# Interface edits in an antibody Fv designed against ribosomal protein uL6

The target was a bacterial large ribosomal subunit protein uL6 alpha-beta domain-containing protein.

Target sequence: MSKIGKRPIKLVQDVKVAFNNRVLEVKGPKGSLSSRHIGIDLVIDNETLSVIPSNEGSTKTALIGTTWKLINNMIHGVSQGFQKQLNLVGVGF

Starting Fv, numbered sequentially along each chain: VH: EVKLQESGAELVKPGASVKLSCKASGYTFTDYFIDWVKQRPGQGLEWIGNIDPETGIINYNEKFKNKATLTVDTSSSTAYMQLSSLTSDDSAVYYCARKHRFASYSNGYALDFWGQGTSVTVSS VL: DIVMTQSQKFMSTSVGDRVSITCKASQNVYPNLSWYQQKPGKSPKPLIYWGTKRHTGVPDRFTGSRSGTDFTLTISNVQSEDLADYFCEQSRNQPFTFGAGTKLELK

Here is the predicted structure of the unmutated complex.
Amino acid sequence: MSKIGKRPIKLVQDVKVAFNNRVLEVKGPKGSLSSRHIGIDLVIDNETLSVIPSNEGSTKTALIGTTWKLINNMIHGVSQGFQKQLNLVGVGF
Amino acid sequence: EVKLQESGAELVKPGASVKLSCKASGYTFTDYFIDWVKQRPGQGLEWIGNIDPETGIINYNEKFKNKATLTVDTSSSTAYMQLSSLTSDDSAVYYCARKHRFASYSNGYALDFWGQGTSVTVSS
Amino acid sequence: DIVMTQSQKFMSTSVGDRVSITCKASQNVYPNLSWYQQKPGKSPKPLIYWGTKRHTGVPDRFTGSRSGTDFTLTISNVQSEDLADYFCEQSRNQPFTFGAGTKLELK
Repeated sequence: MSKIGKRPIKLVQDVKVAFNNRVLEVKGPKGSLSSRHIGIDLVIDNETLSVIPSNEGSTKTALIGTTWKLINNMIHGVSQGFQKQLNLVGVGF
Repeated sequence: EVKLQESGAELVKPGASVKLSCKASGYTFTDYFIDWVKQRPGQGLEWIGNIDPETGIINYNEKFKNKATLTVDTSSSTAYMQLSSLTSDDSAVYYCARKHRFASYSNGYALDFWGQGTSVTVSS
Repeated sequence: DIVMTQSQKFMSTSVGDRVSITCKASQNVYPNLSWYQQKPGKSPKPLIYWGTKRHTGVPDRFTGSRSGTDFTLTISNVQSEDLADYFCEQSRNQPFTFGAGTKLELK
């Protein structure tokens, strides 16, 4: 159970999102990223994205938390980029 | 100015096919799904399906999967719907309407602009 | 399929009244709930998106509200031009579905 996975992700002002056919597309100034999500659902309004359990089956709590973190990273990546994190980690990036 | 210009009224015979068009202008065509909606008198609105001009992916209402065929021509910003094996139940007004592909956009989830409708009459 | 129920097929009103049109979803569809106005011989026009937000150009007398799976379109100070059919739509799960409509009539 991750409290992070329950809090809505704030959509920063230059980031647009689409979730169609289980594919999330995240578009921002630094590019676009996409990912496929099965076993969860997404609720998107004008300012936030929430990861919730799937209506069509049981959803593991860990999947909600993992999905939340991935999407949050995607949003920041297309907005601000990953350049500083790559330099800090130093692992072939 | 946003515009969805639908093709003119059709009078057709049972068993025939008809291809309806919806020409878009005044916006970036590939930013919006094109949805098709059927309206018969007294029966309200039925969603037929939509097509994403950006990817070419089509979503059909199962009820219409063997009746309607959706296509787009992005070079002309035009969506098409072909209706096959027409019967009297297919007599209706058919609308095209647009929906922004990004759900976070200010008009998200809504069919925010509708064409004028195309009347199809299947003679019995 | 998600069923959208508008139990009021007709509503009679007078100019200046306050009316509320209801739409019940068979499961949670928020925020994917829209309201449309349709006058005779015309295409539908958008009124409300995200269940509660007015489209640009829609008068302040139109408000959308939500309680769980129950959605309400309220028209305060009804005007003669508001006499029309009103439809809700869910776009949460395919197939997307509409309510049967509520016709607002003059008494």

All structures and effects described here are predictions from a structural model, plausible but not verified by experiment.

## Candidate 1

Heavy-chain N59Q, in CDR-H2, was expected to hurt binding. The asparagine had hydrogen-bonded to target loop residue N21, whereas glutamine only grazed it. Both carry an amide, so the extra methylene probably moved that group out of position. The starting design remained the incumbent.

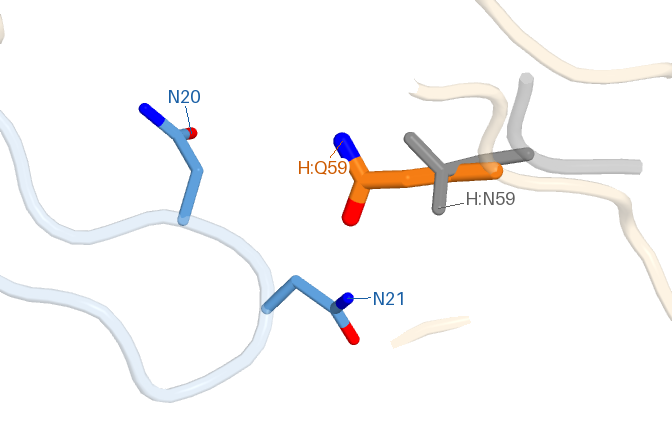
Heavy-chain N59Q beside target N20 and N21, with the old side chain gray, the new one orange and target residues blue. Each close-up shows one of several predicted models, with close polar atoms joined by dashes; some don't hold up in repeat predictions, and the text doesn't count them.

## Candidate 2

Heavy-chain N59D, A103I and S104L, with light-chain Q27P, were expected to hurt greatly and were discarded. The candidate could not be placed reliably on the target. In the incumbent, heavy-chain A103 and S104 of CDR-H3 both hydrogen-bonded to the backbone of target strand residue V17. Leucine lacks serine's hydroxyl, and larger side chains may have crowded this close approach, although no edit was isolated.

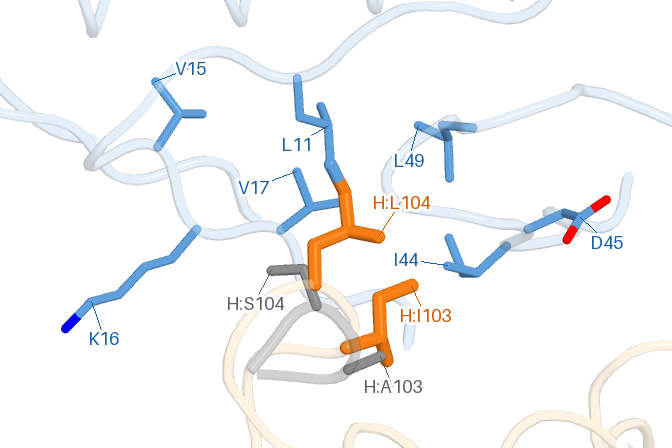
Heavy-chain S104L and A103I near target V15, K16, V17 and I44.

## Candidate 3

Light-chain R92W, in CDR-L3, was expected to help and was carried forward. Arginine had formed a salt bridge with target D41 and a hydrogen bond to the backbone of target L42. Tryptophan instead lay against target D41, L42, V43 and I52, while light-chain Y30 gained contact with target V43 and I52. This largely hydrophobic strand surface apparently suited a broad ring better than a charged group.

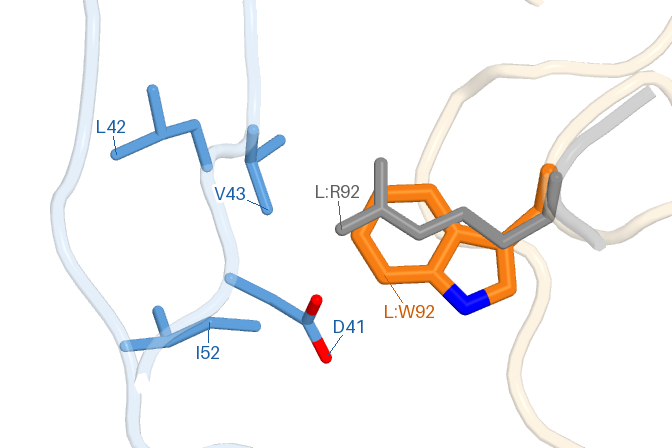
Light-chain R92W with target D41, L42, V43 and I52.

## Candidate 4

Combining heavy-chain R101G and F102Y with light-chain W92Y was expected to hurt severely, so the incumbent stood. No dependable binding mode emerged. Glycine could not supply the salt bridge from heavy-chain R101 to target E25. The tyrosines added a hydroxyl to the ring covering target K16, V17, A18 and K27 and shrank the ring over target V43, so any of the edits could have contributed.

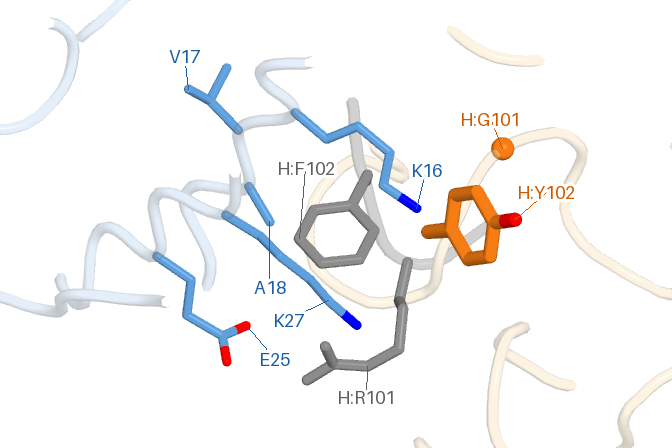
Heavy-chain F102Y and R101G, overlaid on the incumbent's pose, near target K16, A18, E25 and K27.

## Candidate 5

Heavy-chain A103S and S106G and light-chain W50F were together expected to help, giving a new incumbent. Heavy-chain S103 kept the backbone pairing with target V17, and light-chain F50, in CDR-L2, still rested on target D45 and N46.

The new contacts centered on target loop residue N46. It formed hydrogen bonds with light-chain K53 and with the backbones of heavy-chain S104 and G106, the latter at a position that had made no stable contact. Glycine's flexibility may have let CDR-H3 settle closer, but its contribution could not be separated from the others.

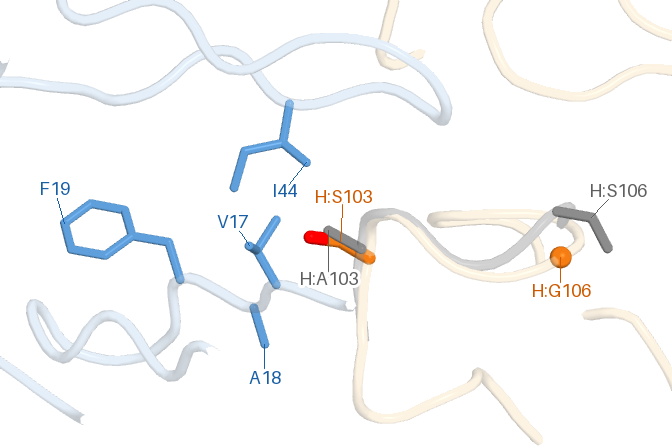
Heavy-chain A103S and S106G with target V17, A18, F19 and I44.

## Candidate 6

This candidate carried heavy-chain F33Q, F102Y and S104W and light-chain F50N. The set was expected to hurt greatly and was dropped. With the complex too uncertain to interpret, only the old contacts offered clues. Tryptophan removed the hydroxyl that had bonded to the target V17 backbone, and polar amides replaced rings that had touched target N20, D45 and N46.

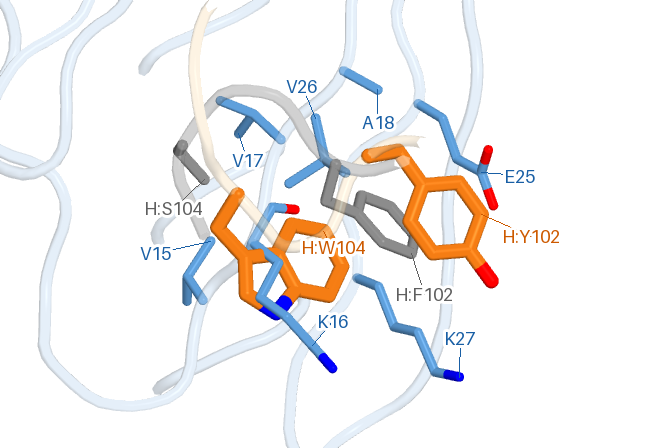
Heavy-chain S104W and F102Y, overlaid on the incumbent's pose, near target K16, V17, E25 and K27.

## Candidate 7

Heavy-chain N59Y, S103W and Y105W, together with light-chain W92N, were expected to hurt badly and were not kept. The model found no convincing arrangement of the partners. Tryptophan may have been too large where heavy-chain S103 paired with target V17, and asparagine offered little nonpolar surface to target L42, V43 and I52.

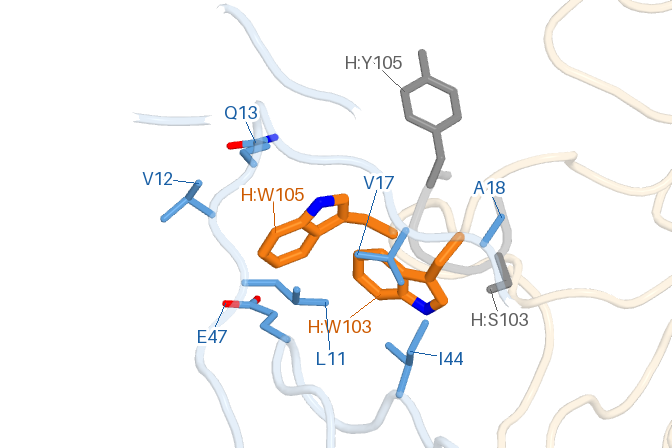
Heavy-chain S103W and Y105W near target L11, V17, I44 and E47.

## Candidate 8

A set comprising heavy-chain S103K and S104Y and light-chain P31Y and F50I was expected to hurt greatly, leaving the incumbent in place. Heavy-chain K103 retained the backbone bond to target V17 and touched target I44. Heavy-chain Y104, however, leaned on target K16 and lost the serine's bonds to target V17 and N46. Heavy-chain G106 also released target N46, and heavy-chain Y105 moved from target K16 to E47.

Light-chain Y31 met target D45 rather than V43, while light-chain I50 scarcely reached target D45 and N46. The new packing apparently did not make up for the lost hydrogen bonds and ring contact.

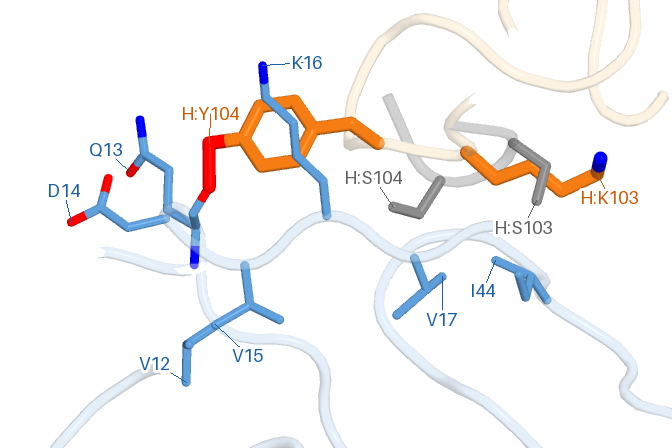
Heavy-chain S104Y and S103K with target V15, K16, V17 and I44.

## Candidate 9

Heavy-chain S103N and S104I were combined with light-chain F50R, a change expected to hurt severely. It yielded no trustworthy complex and was set aside. Isoleucine could not reproduce the side-chain bond from heavy-chain S104 to target V17. Arginine might in principle have paired with target D45, but nothing indicated such compensation.

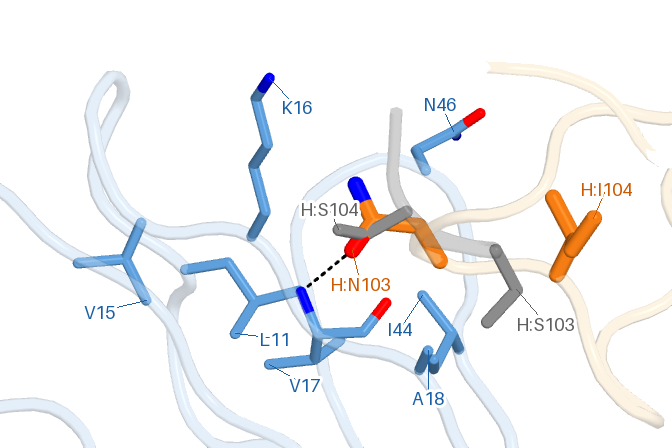
Heavy-chain S103N and S104I near target K16, V17, I44 and N46.

## Candidate 10

Heavy-chain F102Y and S103W with light-chain W92V were expected to hurt greatly, and the incumbent was retained. The binding geometry was unresolved even though heavy-chain S104 was untouched. Crowding beside target V17 and reduced coverage of target V43 and I52 were plausible causes, and the added tyrosine hydroxyl could not be excluded.

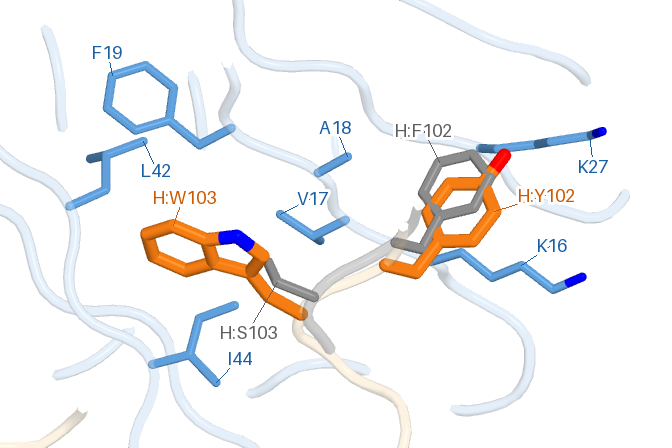
Heavy-chain F102Y and S103W near target V17, A18, F19 and I44.

## Candidate 11

Made together, heavy-chain F33Q, F102N and S104F and light-chain Y30L were expected to hurt badly. The candidate had no reliable placement and was rejected. It lacked the rings that had met target N20, the K16–A18 stretch and the V43/I52 patch, as well as the hydroxyl directed at target V17. Several parts of the interface were probably weakened at once.

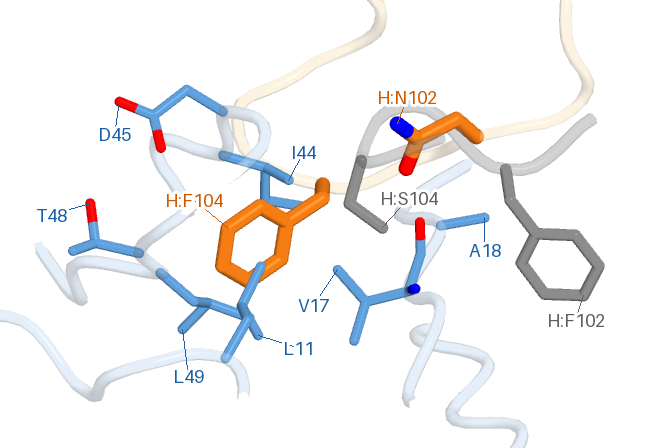
Heavy-chain S104F and F102N, overlaid on the incumbent's pose, near target L11, V17, A18 and I44.

## Candidate 12

Heavy-chain I57E, F102W, Y105E and N107S were expected to help, and all entered the incumbent. In CDR-H2, heavy-chain E57 hydrogen-bonded to target N21, which isoleucine had only brushed. Heavy-chain W102 covered the same target residues as phenylalanine had: K16, V17, A18, E25 and K27. Heavy-chain E105 stayed against target K16, and heavy-chain S107, like its predecessor, made no lasting contact.

The unedited heavy-chain S103 gained a hydrogen bond to the target F19 backbone and contact with target I44. The added bonds, the larger ring and a negative charge near lysine could each have contributed.

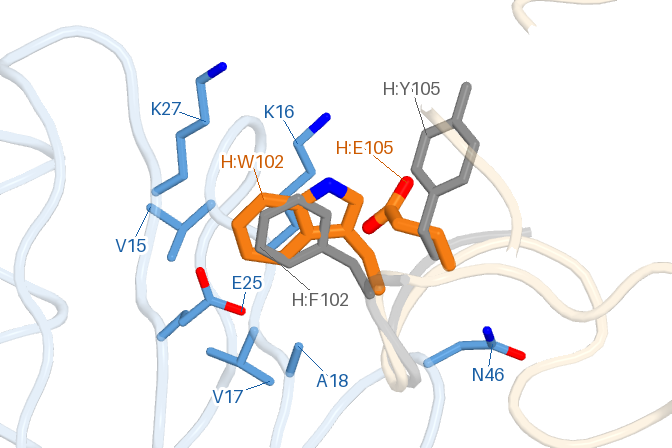
Heavy-chain F102W and Y105E with target K16, V17, A18, E25 and K27.

## Candidate 13

The heavy-chain edits E57G, S104Y and E105L were expected to hurt greatly and were not adopted. Glycine lost the bond to target N21, and leucine left target K16. Tyrosine reached target L11, V12 and V15 but gave up the bonds to target V17 and N46. Heavy-chain S103 also lost its bond to target F19, although heavy-chain Y109 gained one to the target I44 backbone. Hydrophobic contact seemed a poor substitute for the polar network.

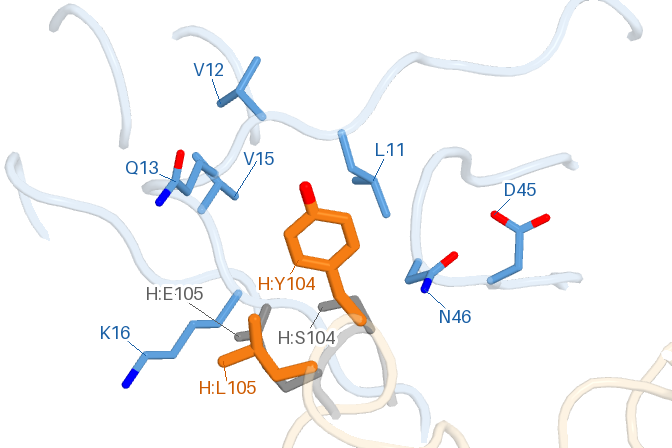
Heavy-chain S104Y and E105L near target L11, V12, V15 and K16.

## Candidate 14

Heavy-chain F33V, R101Q and S104T, plus light-chain Y30K, were expected to hurt severely, so the incumbent was unchanged. No well-defined complex was obtained. Threonine preserved a hydroxyl, but its methyl group may have fitted poorly beside target V17. Losing the charge opposite target E25, or the ring over target V43 and I52, could equally have been responsible.

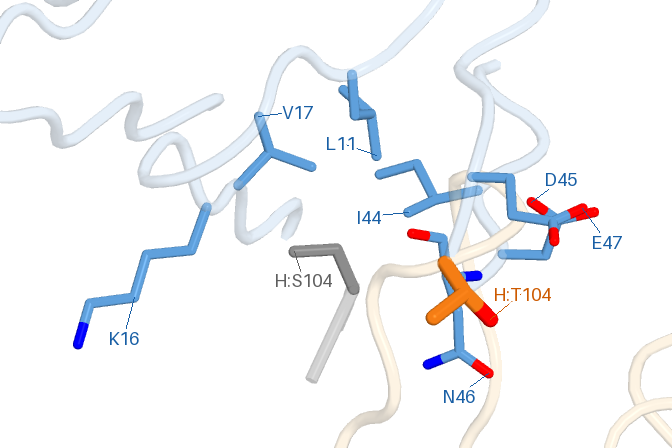
Heavy-chain S104T, overlaid on the incumbent's pose, near target K16, V17, I44 and N46.

## Candidate 15

Heavy-chain Y109K, in CDR-H3, was expected to make little difference and was not carried forward. Tyrosine had been in marginal contact with target I44, whereas lysine hydrogen-bonded to target N20. The cost of ordering and partly desolvating lysine may have offset that bond.

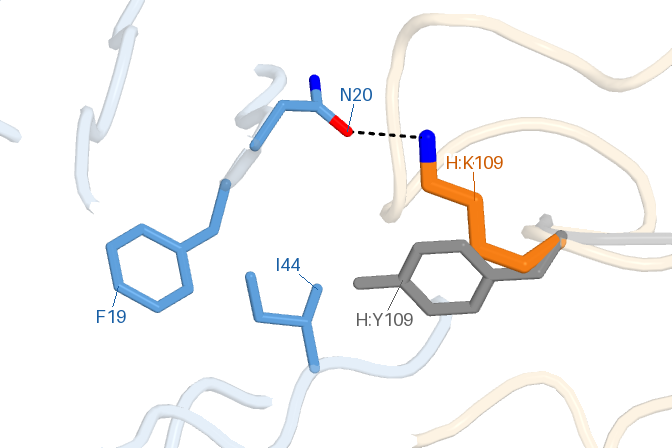
Heavy-chain Y109K with target F19, N20 and I44.

## Final design and target preferences

Candidate 12 was the best overall, with a confidently modelled interface and far better predicted binding than the starting design. It accumulated heavy-chain I57E, F102W, A103S, Y105E, S106G and N107S and light-chain W50F and R92W.

Final sequence: VH: EVKLQESGAELVKPGASVKLSCKASGYTFTDYFIDWVKQRPGQGLEWIGNIDPETGEINYNEKFKNKATLTVDTSSSTAYMQLSSLTSDDSAVYYCARKHRWSSEGSGYALDFWGQGTSVTVSS VL: DIVMTQSQKFMSTSVGDRVSITCKASQNVYPNLSWYQQKPGKSPKPLIYFGTKRHTGVPDRFTGSRSGTDFTLTISNVQSEDLADYFCEQSWNQPFTFGAGTKLELK

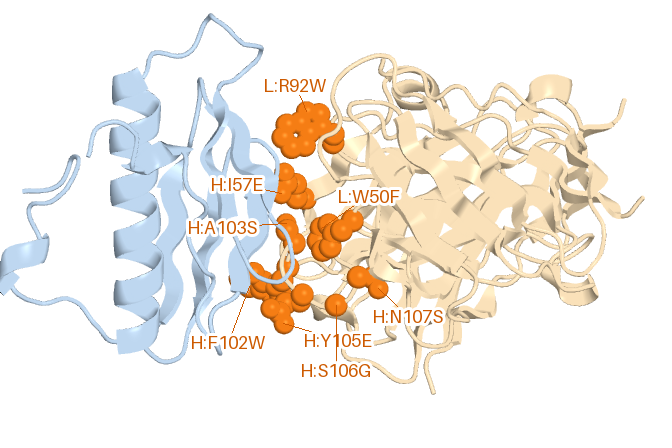
The final complex, with the target pale blue, the binder pale orange and side chains differing from the start as orange spheres.

The predictions favored a compact CDR-H3 segment that hydrogen-bonded to the target backbone at V17 and F19 and to target N46, using serines at heavy-chain 103 and 104 and glycine at 106. They also favored aromatic coverage around it: heavy-chain W102 over target K16–A18, E25 and K27, light-chain W92 and Y30 over the target V43/I52 patch, and light-chain F50 against target I44–N46. Polar partners completed the interface, with heavy-chain R101 opposite target E25, heavy-chain E57 and N59 at target N21, and light-chain K53 at target N46.

Among single edits, the predictions supported tryptophan over arginine at light-chain 92 and asparagine over glutamine at heavy-chain 59. Other preferences rested on combined edits and were less certain. Every candidate that replaced heavy-chain S104, put anything larger than serine at heavy-chain 103 or removed heavy-chain R101 fared far worse, as did those with tyrosine or asparagine at heavy-chain 102 or without a ring at light-chain 30, 50 or 92. Overall, the predictions favored broad rings on the target's strand surfaces and disfavored added bulk where CDR-H3 met the target backbone.